Nanobody design against the putative glutamine amidotransferase MTH_191

A surface that mixes charged, polar and hydrophobic groups is awkward to cover: burying the hydrophobic ones is favorable, but polar groups stripped of water need new partners. That is the problem facing a nanobody at this site, made mostly of loops and helix, on the putative glutamine amidotransferase MTH_191 from Methanothermobacter thermautotrophicus. All structures and binding effects here are computed, and none is an experimental result.

Target sequence: CGIAGVVYKDGKLHSVGADMTRMLHALQHRGPDSAGFAIYGGLGLEENDYLLNIEVKDKPGLLDMVKETVELVSPIGSDEVIPSVENHIIYRCRITLESFSQLKPLIMDIDSIDDVIVLNGSHSFEMIKDVGSVLEIADRYDTWSKKGTHAIGHTRFSTESIVDRYHAHPFQSYIIPDITVVHNGQITNYWKIREPLERKGHIFETNNDTECIVHYVADKLASGYSLEEALEQSVKDMDGPFSYIVGTPQGVGIAKDQLGLRPGVMAENDEVFAVASEEVSLREVMDTSEVEQISPGEVRVYEI

Starting nanobody: EVQLVESGGGLVQPGGSLRLSCAASGFTFSSYAMAWYRQAPGKGRELVAGISSGGSTDYADSVKGRFTISRDNAKNTLYLQMNSLRPEDTAVYYCTARIWTHSGYTDYWGQGTLVTVSS

The predicted pose of the binder on its target:
């Protein structure tokens, strides 16, 4: 597995989709079976507009059912259908909600339709995740043309043939708007982290430990922690080998477990901050002779 | 009752090899991620390697390239192949599993098996 992040310090639109594509491709030397992107800052949505990203089995009538369900809550603005593999399409549509609190209930209603899975809904970032190689996914979604201020991404090597778009990284929490995580490793005290979150009423959709991370960070932010404070506390609370990158509308954060078991490097110049599992990935977005290793227990935050 | 029983530890010279095994019972082995931890004298427990239910693996930097974690779901057994052993690998090695219960995941630990690397 490989993870990567890039942030342009000037807060302006840059070709971060192309940057992330090159960074992830450099990490895929082992033949990955999935890749994922969260590309922030480029959607340009109006206040109260959201982009829904929905996996739909390609069979007669099903997309119409999805549209009807959405239209009970919001007229559909622009939309598109992206053909994907394994007899699925990816349906994307812009909607308008009265408030963020309406988003998760709508997602749950759409998810209740058989053979339909909402991959995400968001305001400030575009989520792209699918099965296949980085280049196949880049061509399918045209990640090369996507612009933004910052992005995070993940590529995975699998020893199994099971394909699952929903469980690909990034994972997203809906506790607060537009929080995503990409992760490398394992949280070995998962139950100790999850139980308090469930007691507060937070709902877990999967058994994946990355979902635990994204909910944990989102919960701390909602409780008034800064991003740096949330990540520092996570390193104290979470056991096991992990490196993760969190994306927020304001930037990125990186955390590495106290044992430091996963590789990770970062670099910074006047224009760009970047982090990746391997140095070859960083070189895709900057010329650098000064690459830092991410230390055991280290937290780093870059907010625009 | 969940049980994890390690075996295969012993005394080995630097550069040698050992294979650790962990026999698991009391849960559906194939459904859960498994890991090896170790604890050197006077230190806390540290993760060595993990493997997901689907076979994806992670390693500590200190063992990457030398150790290989694997699982045999038909035999309910987790393995750790340890090559090119060094004195700093001396520790008690523990098998762990995070298993869903009615309240979420619970971490279970075996009794440990001692690996000593010395000339």
């Amino acid at each position: 597995c490989g993870i990567a992040g890039v942030v342009y310090k000037d807060g302006k639109l840059h070709s971060v989709g192309a940057d992330m594509t090159r960074m992830l491709h450099a990490l895929q030397h082992r033949g990955p079976d999935s890749a994922g992107f969260a590309i922030y800052g480029g959607l340009g949505l109006e206040e109260n507009d959201y982009l829904l990203n929905i996996e739909v089995k390609d069979k007669p009538g099903l997309l119409d059912m999805v549209k009807e369900t959405v239209e009970l809550v919001s007229p559909i603005g622009s939309d598109e259908v992206i053909p994907s593999v394994e007899n699925h399409i990816i349906y994307r549509c812009r909607i308008t909600l009265e408030s963020f609190s309406q988003l998760k209930p709508l997602i749950m209603d759409i998810d209740s339709i058989d053979d339909v899975i909402v991959l995400n809904g968001s305001h400030s970032f575009e989520m792209i995740k699918d099965v296949g190689s980085v280049l196949e996914i880049a061509d399918r979604y045209d990640t090369w043309s996507k612009k933004g201020t910052h992005a995070i991404g993940h590529t995975r090597f699998s020893t199994e043939s099971i394909v699952d778009r929903y469980h690909a990284h990034p994972f997203q929490s809906y506790i607060i708007p537009d929080i995503t995580v990409v992760h490398n490793g394992q949280i070995t005290n998962y139950w100790k982290i999850r139980e308090p979150l469930e007691r507060k009423g937070h709902i877990f959709e999967t058994n994946n430990d990355t979902e635990c991370i994204v909910h944990y960070v989102a919960d701390k932010l909602a409780s008034g922690y800064s991003l740096e404070e949330a990540l520092e506390q996570s390193v104290k609370d979470m056991d096991g080998p992990f490196s993760y990158i969190v994306g927020t509308p304001q930037g990125v954060g990186i955390a590495k477990d106290q044992l430091g078991l996963r590789p990770g490097v970062m670099a910074e110049n006047d224009e760009v901050f970047a982090v990746a599992s391997e140095e070859v990935s960083l070189r895709e977005v900057m010329d650098t002779s000064e690459v830092e290793q991410i230390s055991p227990g280290e937290v780093r935050v870059y907010e625009i | 009752e969940v049980q994890l029983v390690e075996s295969g530890g012993g005394l080995v010279q630097p550069g040698g090899s050992l294979r650790l095994s962990c026999a698991a019972s009391g849960f559906t082995f194939s459904s859960y991620a498994m890991a090896w931890y170790r604890q050197a004298p006077g230190k806390g427990r540290e993760l060595v390697a993990g493997i997901s239910s689907g076979g994806s693996t992670d390693y500590a930097d200190s063992v990457k390239g030398r150790f290989t974690i694997s699982r045999d779901n038909a035999k309910n057994t987790l393995y750790l192949q340890m090559n090119s052993l060094r004195p700093e690998d001396t520790a008690v090695y523990y098998c762990t599993a995070r298993i869903w219960t009615h309240s979420g995941y619970t971490d279970y630990w075996g009794q440990g098996t001692l690996v000593t690397v010395s000339s």

Residues are numbered sequentially along each chain, not by an antibody scheme. Each trial mutates the parent, meaning the best design so far.

Trial 1. T106->S removes a methyl group in CDR3. The starting nanobody has no reliable placement on the target, so T106 has no contacts to assign. The mutant is predicted to bind just as poorly. It too lacks a settled position, and the mutation is dropped.

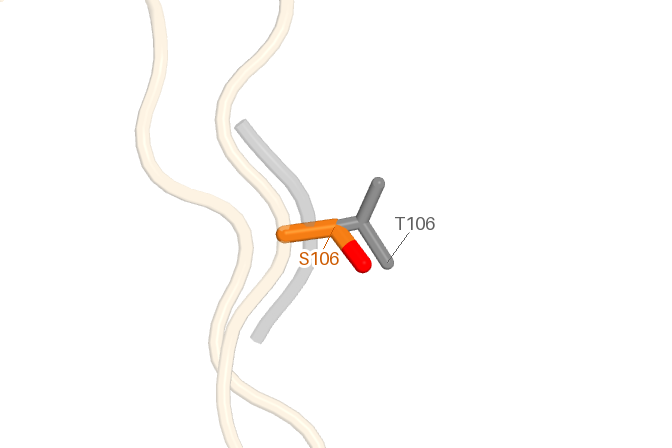
T106->S, with the old binder laid onto the new pose and no target residue near enough to draw; close-ups show old side chains in gray, new ones in orange and target residues in blue. Dashes in these pictures mark polar contacts in a single prediction; only those that persist from model to model count as bonds in the text.

Trial 2. W100->Y and Y105->I shrink one CDR3 aromatic and make another aliphatic. Neither old residue has a known partner. Predicted binding stays equally poor, and the parent is kept. With no trustworthy complex, little can be inferred about either ring.

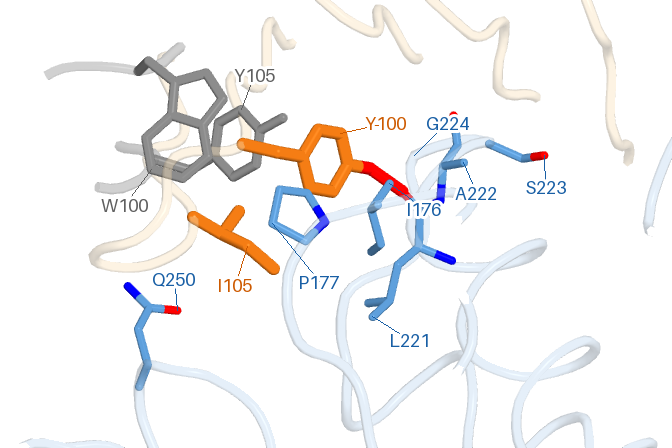
W100->Y and Y105->I, with the old binder laid onto the new pose, near target I176, P177, L221 and Q250.

Trial 3. S56->N puts an amide in CDR2, while Y105->F and T106->S trim a hydroxyl and a methyl from CDR3. The old contacts are again undefined. The prediction is no better than for the parent. The placement remains uncertain, and this set is discarded.

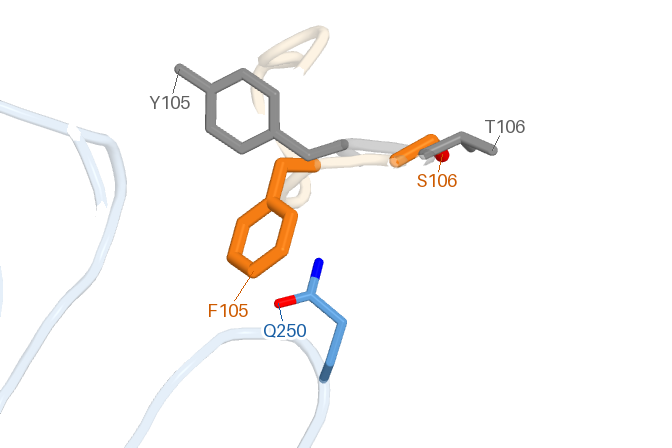
Y105->F and T106->S, with the old binder laid onto the new pose, near target Q250.

Trial 4. S56->N is combined with T96->V and D107->Q in CDR3, none of which starts from an assignable contact. This design is predicted to bind far more tightly and becomes the parent. It has a defined pose, in which N56 grazes target K200 and S223, while V96 and Q107 make no lasting contact. Unchanged residues supply firmer links, including salt bridges from binder D58 to target K220 and from binder R98 to target E229. Removing the charge at 107 or the hydroxyl at 96 may favor a useful CDR3 conformation. No mutation is isolated, however, and S56->N with different partners brings no gain in trial 3.

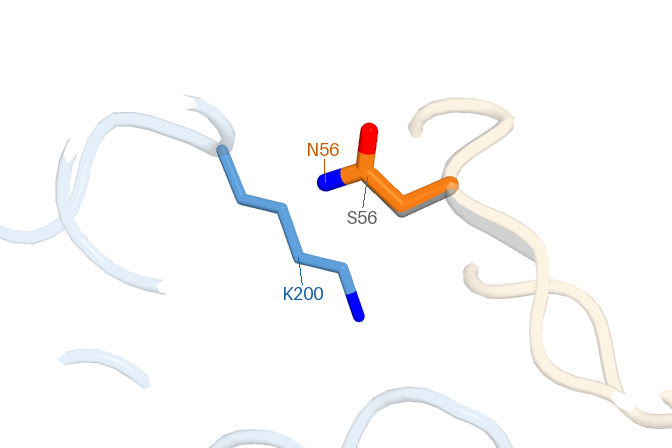
S56->N, with the old binder laid onto the new pose, beside target K200.

Trial 5. G50->N, N56->S and Y59->I all alter CDR2. In the parent, G50 lightly touches target S223, N56 grazes K200 and S223, and Y59 brushes Y225. The mutant is predicted to bind more weakly and is set aside. N50 packs against target S223 and Y225, but S56 and I59 fall out of contact. Elsewhere, binder A33 and R98 gain packing, and W100 gains a hydrogen bond to the backbone of target L221. Against that, the salt bridges to target K220 and E229 disappear, as does a backbone hydrogen bond between binder I51 and target S223. A side chain at 50 may shift the nanobody off these polar partners, though the other mutations could contribute.

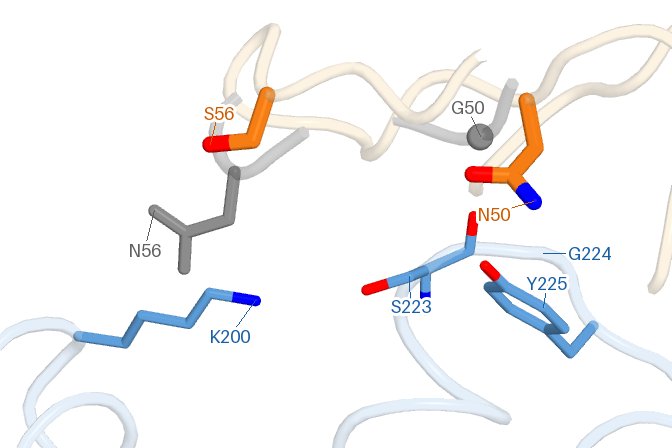
G50->N and N56->S with target K200, S223, G224 and Y225.

Trial 6. A35->S in CDR1 accompanies T106->S and Q107->S in CDR3. A35 just reaches target G224, and the other two have no persistent partner. The design is predicted to bind more tightly, so all three mutations pass into the parent. S35 still only skims G224, and S106 and S107 stay off the target. Binder R98 now packs against target Y225 but gives up its salt bridge to E229, and binder I51 loses its backbone bond to target S223. These contacts do not clearly explain the gain.

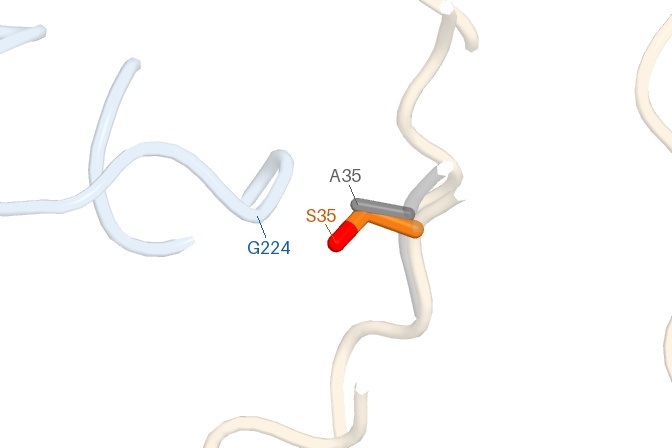
A35->S beside target G224.

Trial 7. R98->Q, W100->N and S103->M change CDR3. R98 hydrogen-bonds to the backbone of target G224 and lies against G224, Y225 and S226. W100 rests on target I176 and L221, while S103 skims target E47, H123 and P249. The mutant is predicted to bind far more weakly, and the parent stands. No reliable pose remains. The shorter amides probably cannot replace the reach of arginine or the broad hydrophobic face of tryptophan, although the loss cannot be divided among the three mutations.

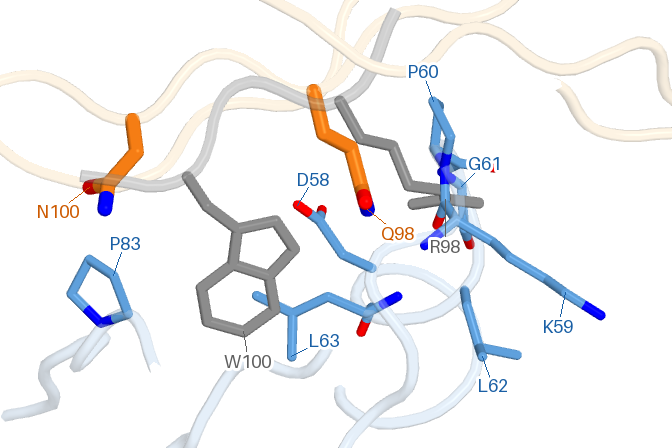
R98->Q and W100->N, with the old binder laid onto the new pose, near target D58 through L63 and P83.

Trial 8. S53->T and G54->S add bulk to CDR2, and S107->Q restores the CDR3 glutamine. None of the old residues touches the target consistently. Predicted binding is about the same, so the parent is unchanged. T53 grazes target A222, while S54 and Q107 find no partner. Binder I51 regains its backbone bond to target S223, and binder N56 and W100 pack against target K200 and L227, respectively. Binder H102 loses its hydrogen bond to target H123, which may offset those gains.

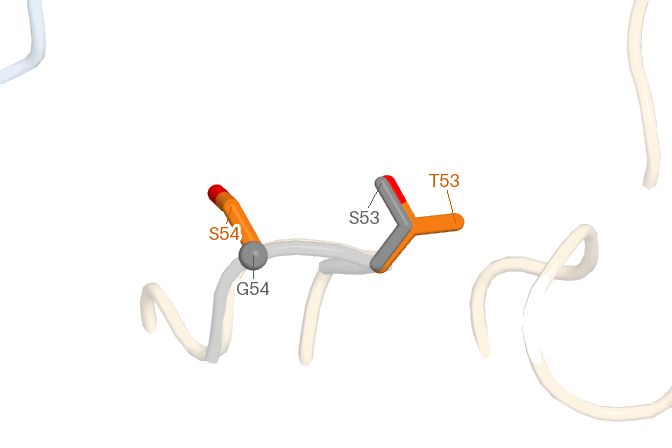
S53->T and G54->S, with no target residue near enough to draw.

Trial 9. S31->D and A33->V in CDR1 join S53->T. A33 sits loosely against target L221 through G224, and neither serine has a steady contact. The mutant is predicted to bind about as tightly as the parent and is not kept. V33 packs against target A222 and S223, while D31 and T53 stay clear. Binder R98 loses its packing on target Y225, so one contact may simply be traded for another.

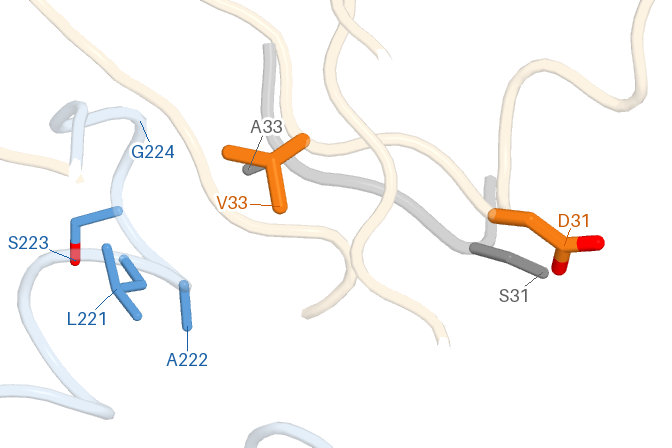
A33->V and S31->D with target L221, A222, S223 and G224.

Trial 10. S53->T and S107->Q come with I99->Y in CDR3, all at positions without lasting target contact. Predicted binding hardly moves, and the parent stays. T53 brushes target A222, and neither Y99 nor Q107 engages the target. Binder S35 now packs against target G224 and hydrogen-bonds to its backbone, and binder I51 bonds to the backbone of target S223. As in trial 8, the bond from binder H102 to target H123 is lost, perhaps canceling the benefit.

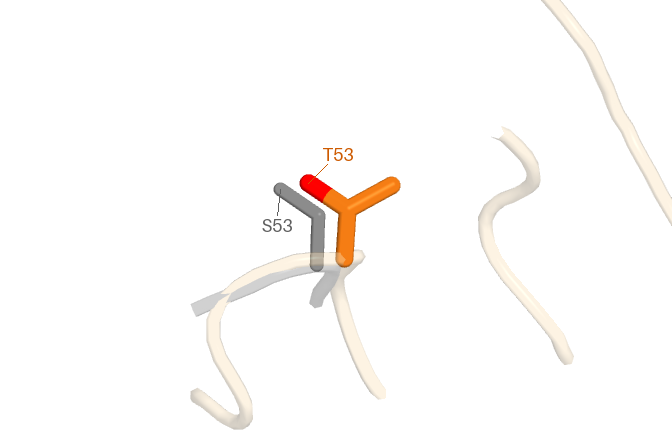
S53->T, with no target residue within drawing distance.

Trial 11. S31->D, A33->V, S53->T and S107->Q are made together. Of the old residues, only A33 reaches the target, lightly, along L221 through G224. This design is predicted to bind slightly more tightly and becomes the parent. V33 again packs against target A222 and S223, and binder R98 again loses its packing on target Y225. Only Q107 separates this design from trial 9, yet like D31 and T53 it has no steady contact. Any benefit from it seems small, indirect and dependent on context, since trials 8 and 10 include it without a gain and trial 6 improves while removing it.

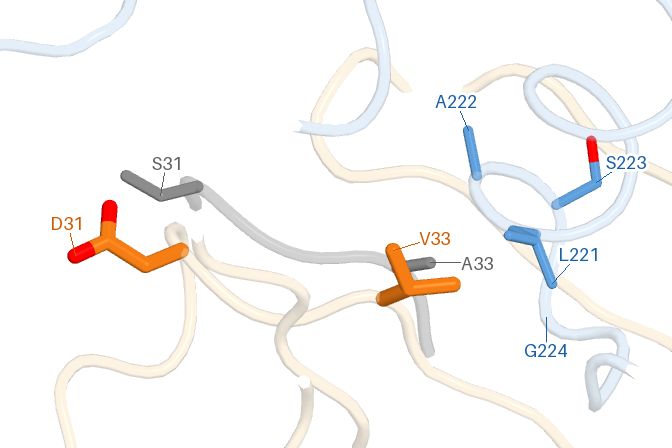
A33->V and S31->D beside target L221 through G224.

Trial 12. V33->I and D58->E each add a carbon. V33 packs against target A222 and S223, while D58, in CDR2, forms a salt bridge with target K220 and both hydrogen-bonds to and packs against Y225. Predicted binding is essentially unchanged, and the parent is retained. I33 keeps the same partners. E58 pairs with target K200 as well as K220 and packs against S223 and Y225, but it lacks the Y225 hydrogen bond and approaches the like charge of target D219. Binder H102 gains contacts with target F100, P177 and D178 while losing its bond to the E47 backbone, and binder Y105 lets go of target E303. The gains and costs appear to balance.

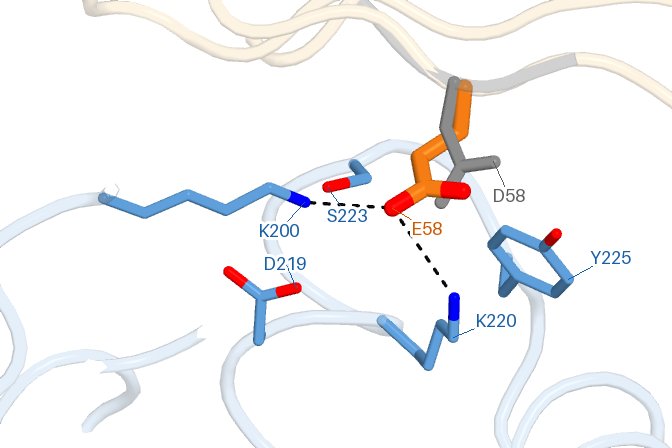
D58->E with target K200, D219, K220, S223 and Y225.

Trial 13. S35->Y puts a large aromatic ring where serine lightly touches target G224. The mutant is predicted to bind far more weakly and is rejected. It has no dependable pose, and here a single mutation is responsible. Both alanine and serine at 35 allow a defined complex, so the likely cause is too little room for tyrosine.

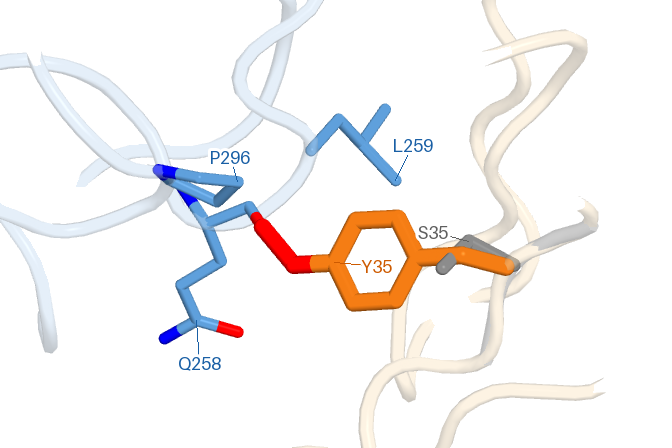
S35->Y, with the old binder laid onto the new pose, near target Q258, L259 and P296.

Trial 14. V33->I is paired with S103->E in CDR3. V33 lies against target A222 and S223, and S103 skims target E47, H123, P249 and Q250. The mutant is predicted to bind about as tightly as the parent, which stays. I33 packs only against A222, and E103 merely brushes H123, P249 and Q250. Position 103 seems peripheral enough to accept a charge, and the extra carbon at 33 has no evident use.

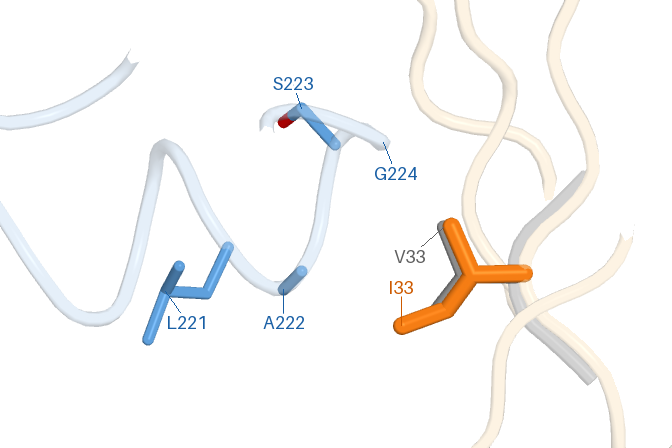
V33->I with target L221, A222, S223 and G224.

The best design is that of trial 11, which has a confidently modelled interface and is predicted to bind far more tightly than the start. It carries S31->D, A33->V, A35->S, S53->T, S56->N, T96->V, T106->S and D107->Q.

Final sequence: EVQLVESGGGLVQPGGSLRLSCAASGFTFSDYVMSWYRQAPGKGRELVAGISTGGNTDYADSVKGRFTISRDNAKNTLYLQMNSLRPEDTAVYYCVARIWTHSGYSQYWGQGTLVTVSS

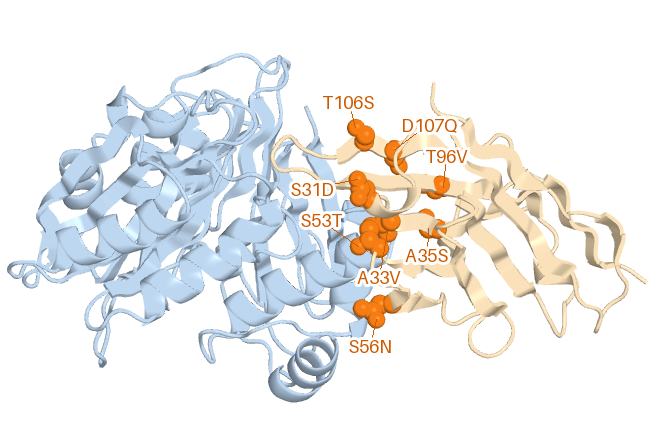
The final complex, with the target in pale blue, the binder in pale orange and the side chains that differ from the start as orange spheres.

The predictions favor a binder that grips the target segment from K220 to E229, largely through residues present from the start. An acid at binder position 58 pairs with target K220, and aspartate there also hydrogen-bonds to Y225. A branched hydrophobic residue at 33, for which valine suffices, covers target A222 and S223. The long side chain of binder R98 reaches the backbone of target G224 and lies against S226. From the framework, L47 packs against target Y225 and Y37 hydrogen-bonds to target E229.

The rings of CDR3 extend the modelled interface. W100 covers target I176 and L221. H102 packs against target E47, Y50 and H123 and hydrogen-bonds to E47, H123 and S124, while Y105 bonds to target Q250 and E303. These roles rest mainly on the computed structure, since none is tested alone.

The predictions also favor a small residue at 35, and every improved design has valine at 96 and a neutral residue at 107. They argue against a bulky ring at 35, against replacing R98 and W100 together with smaller amides, and against CDR2 changes that add packing at the expense of the salt bridge to target K220.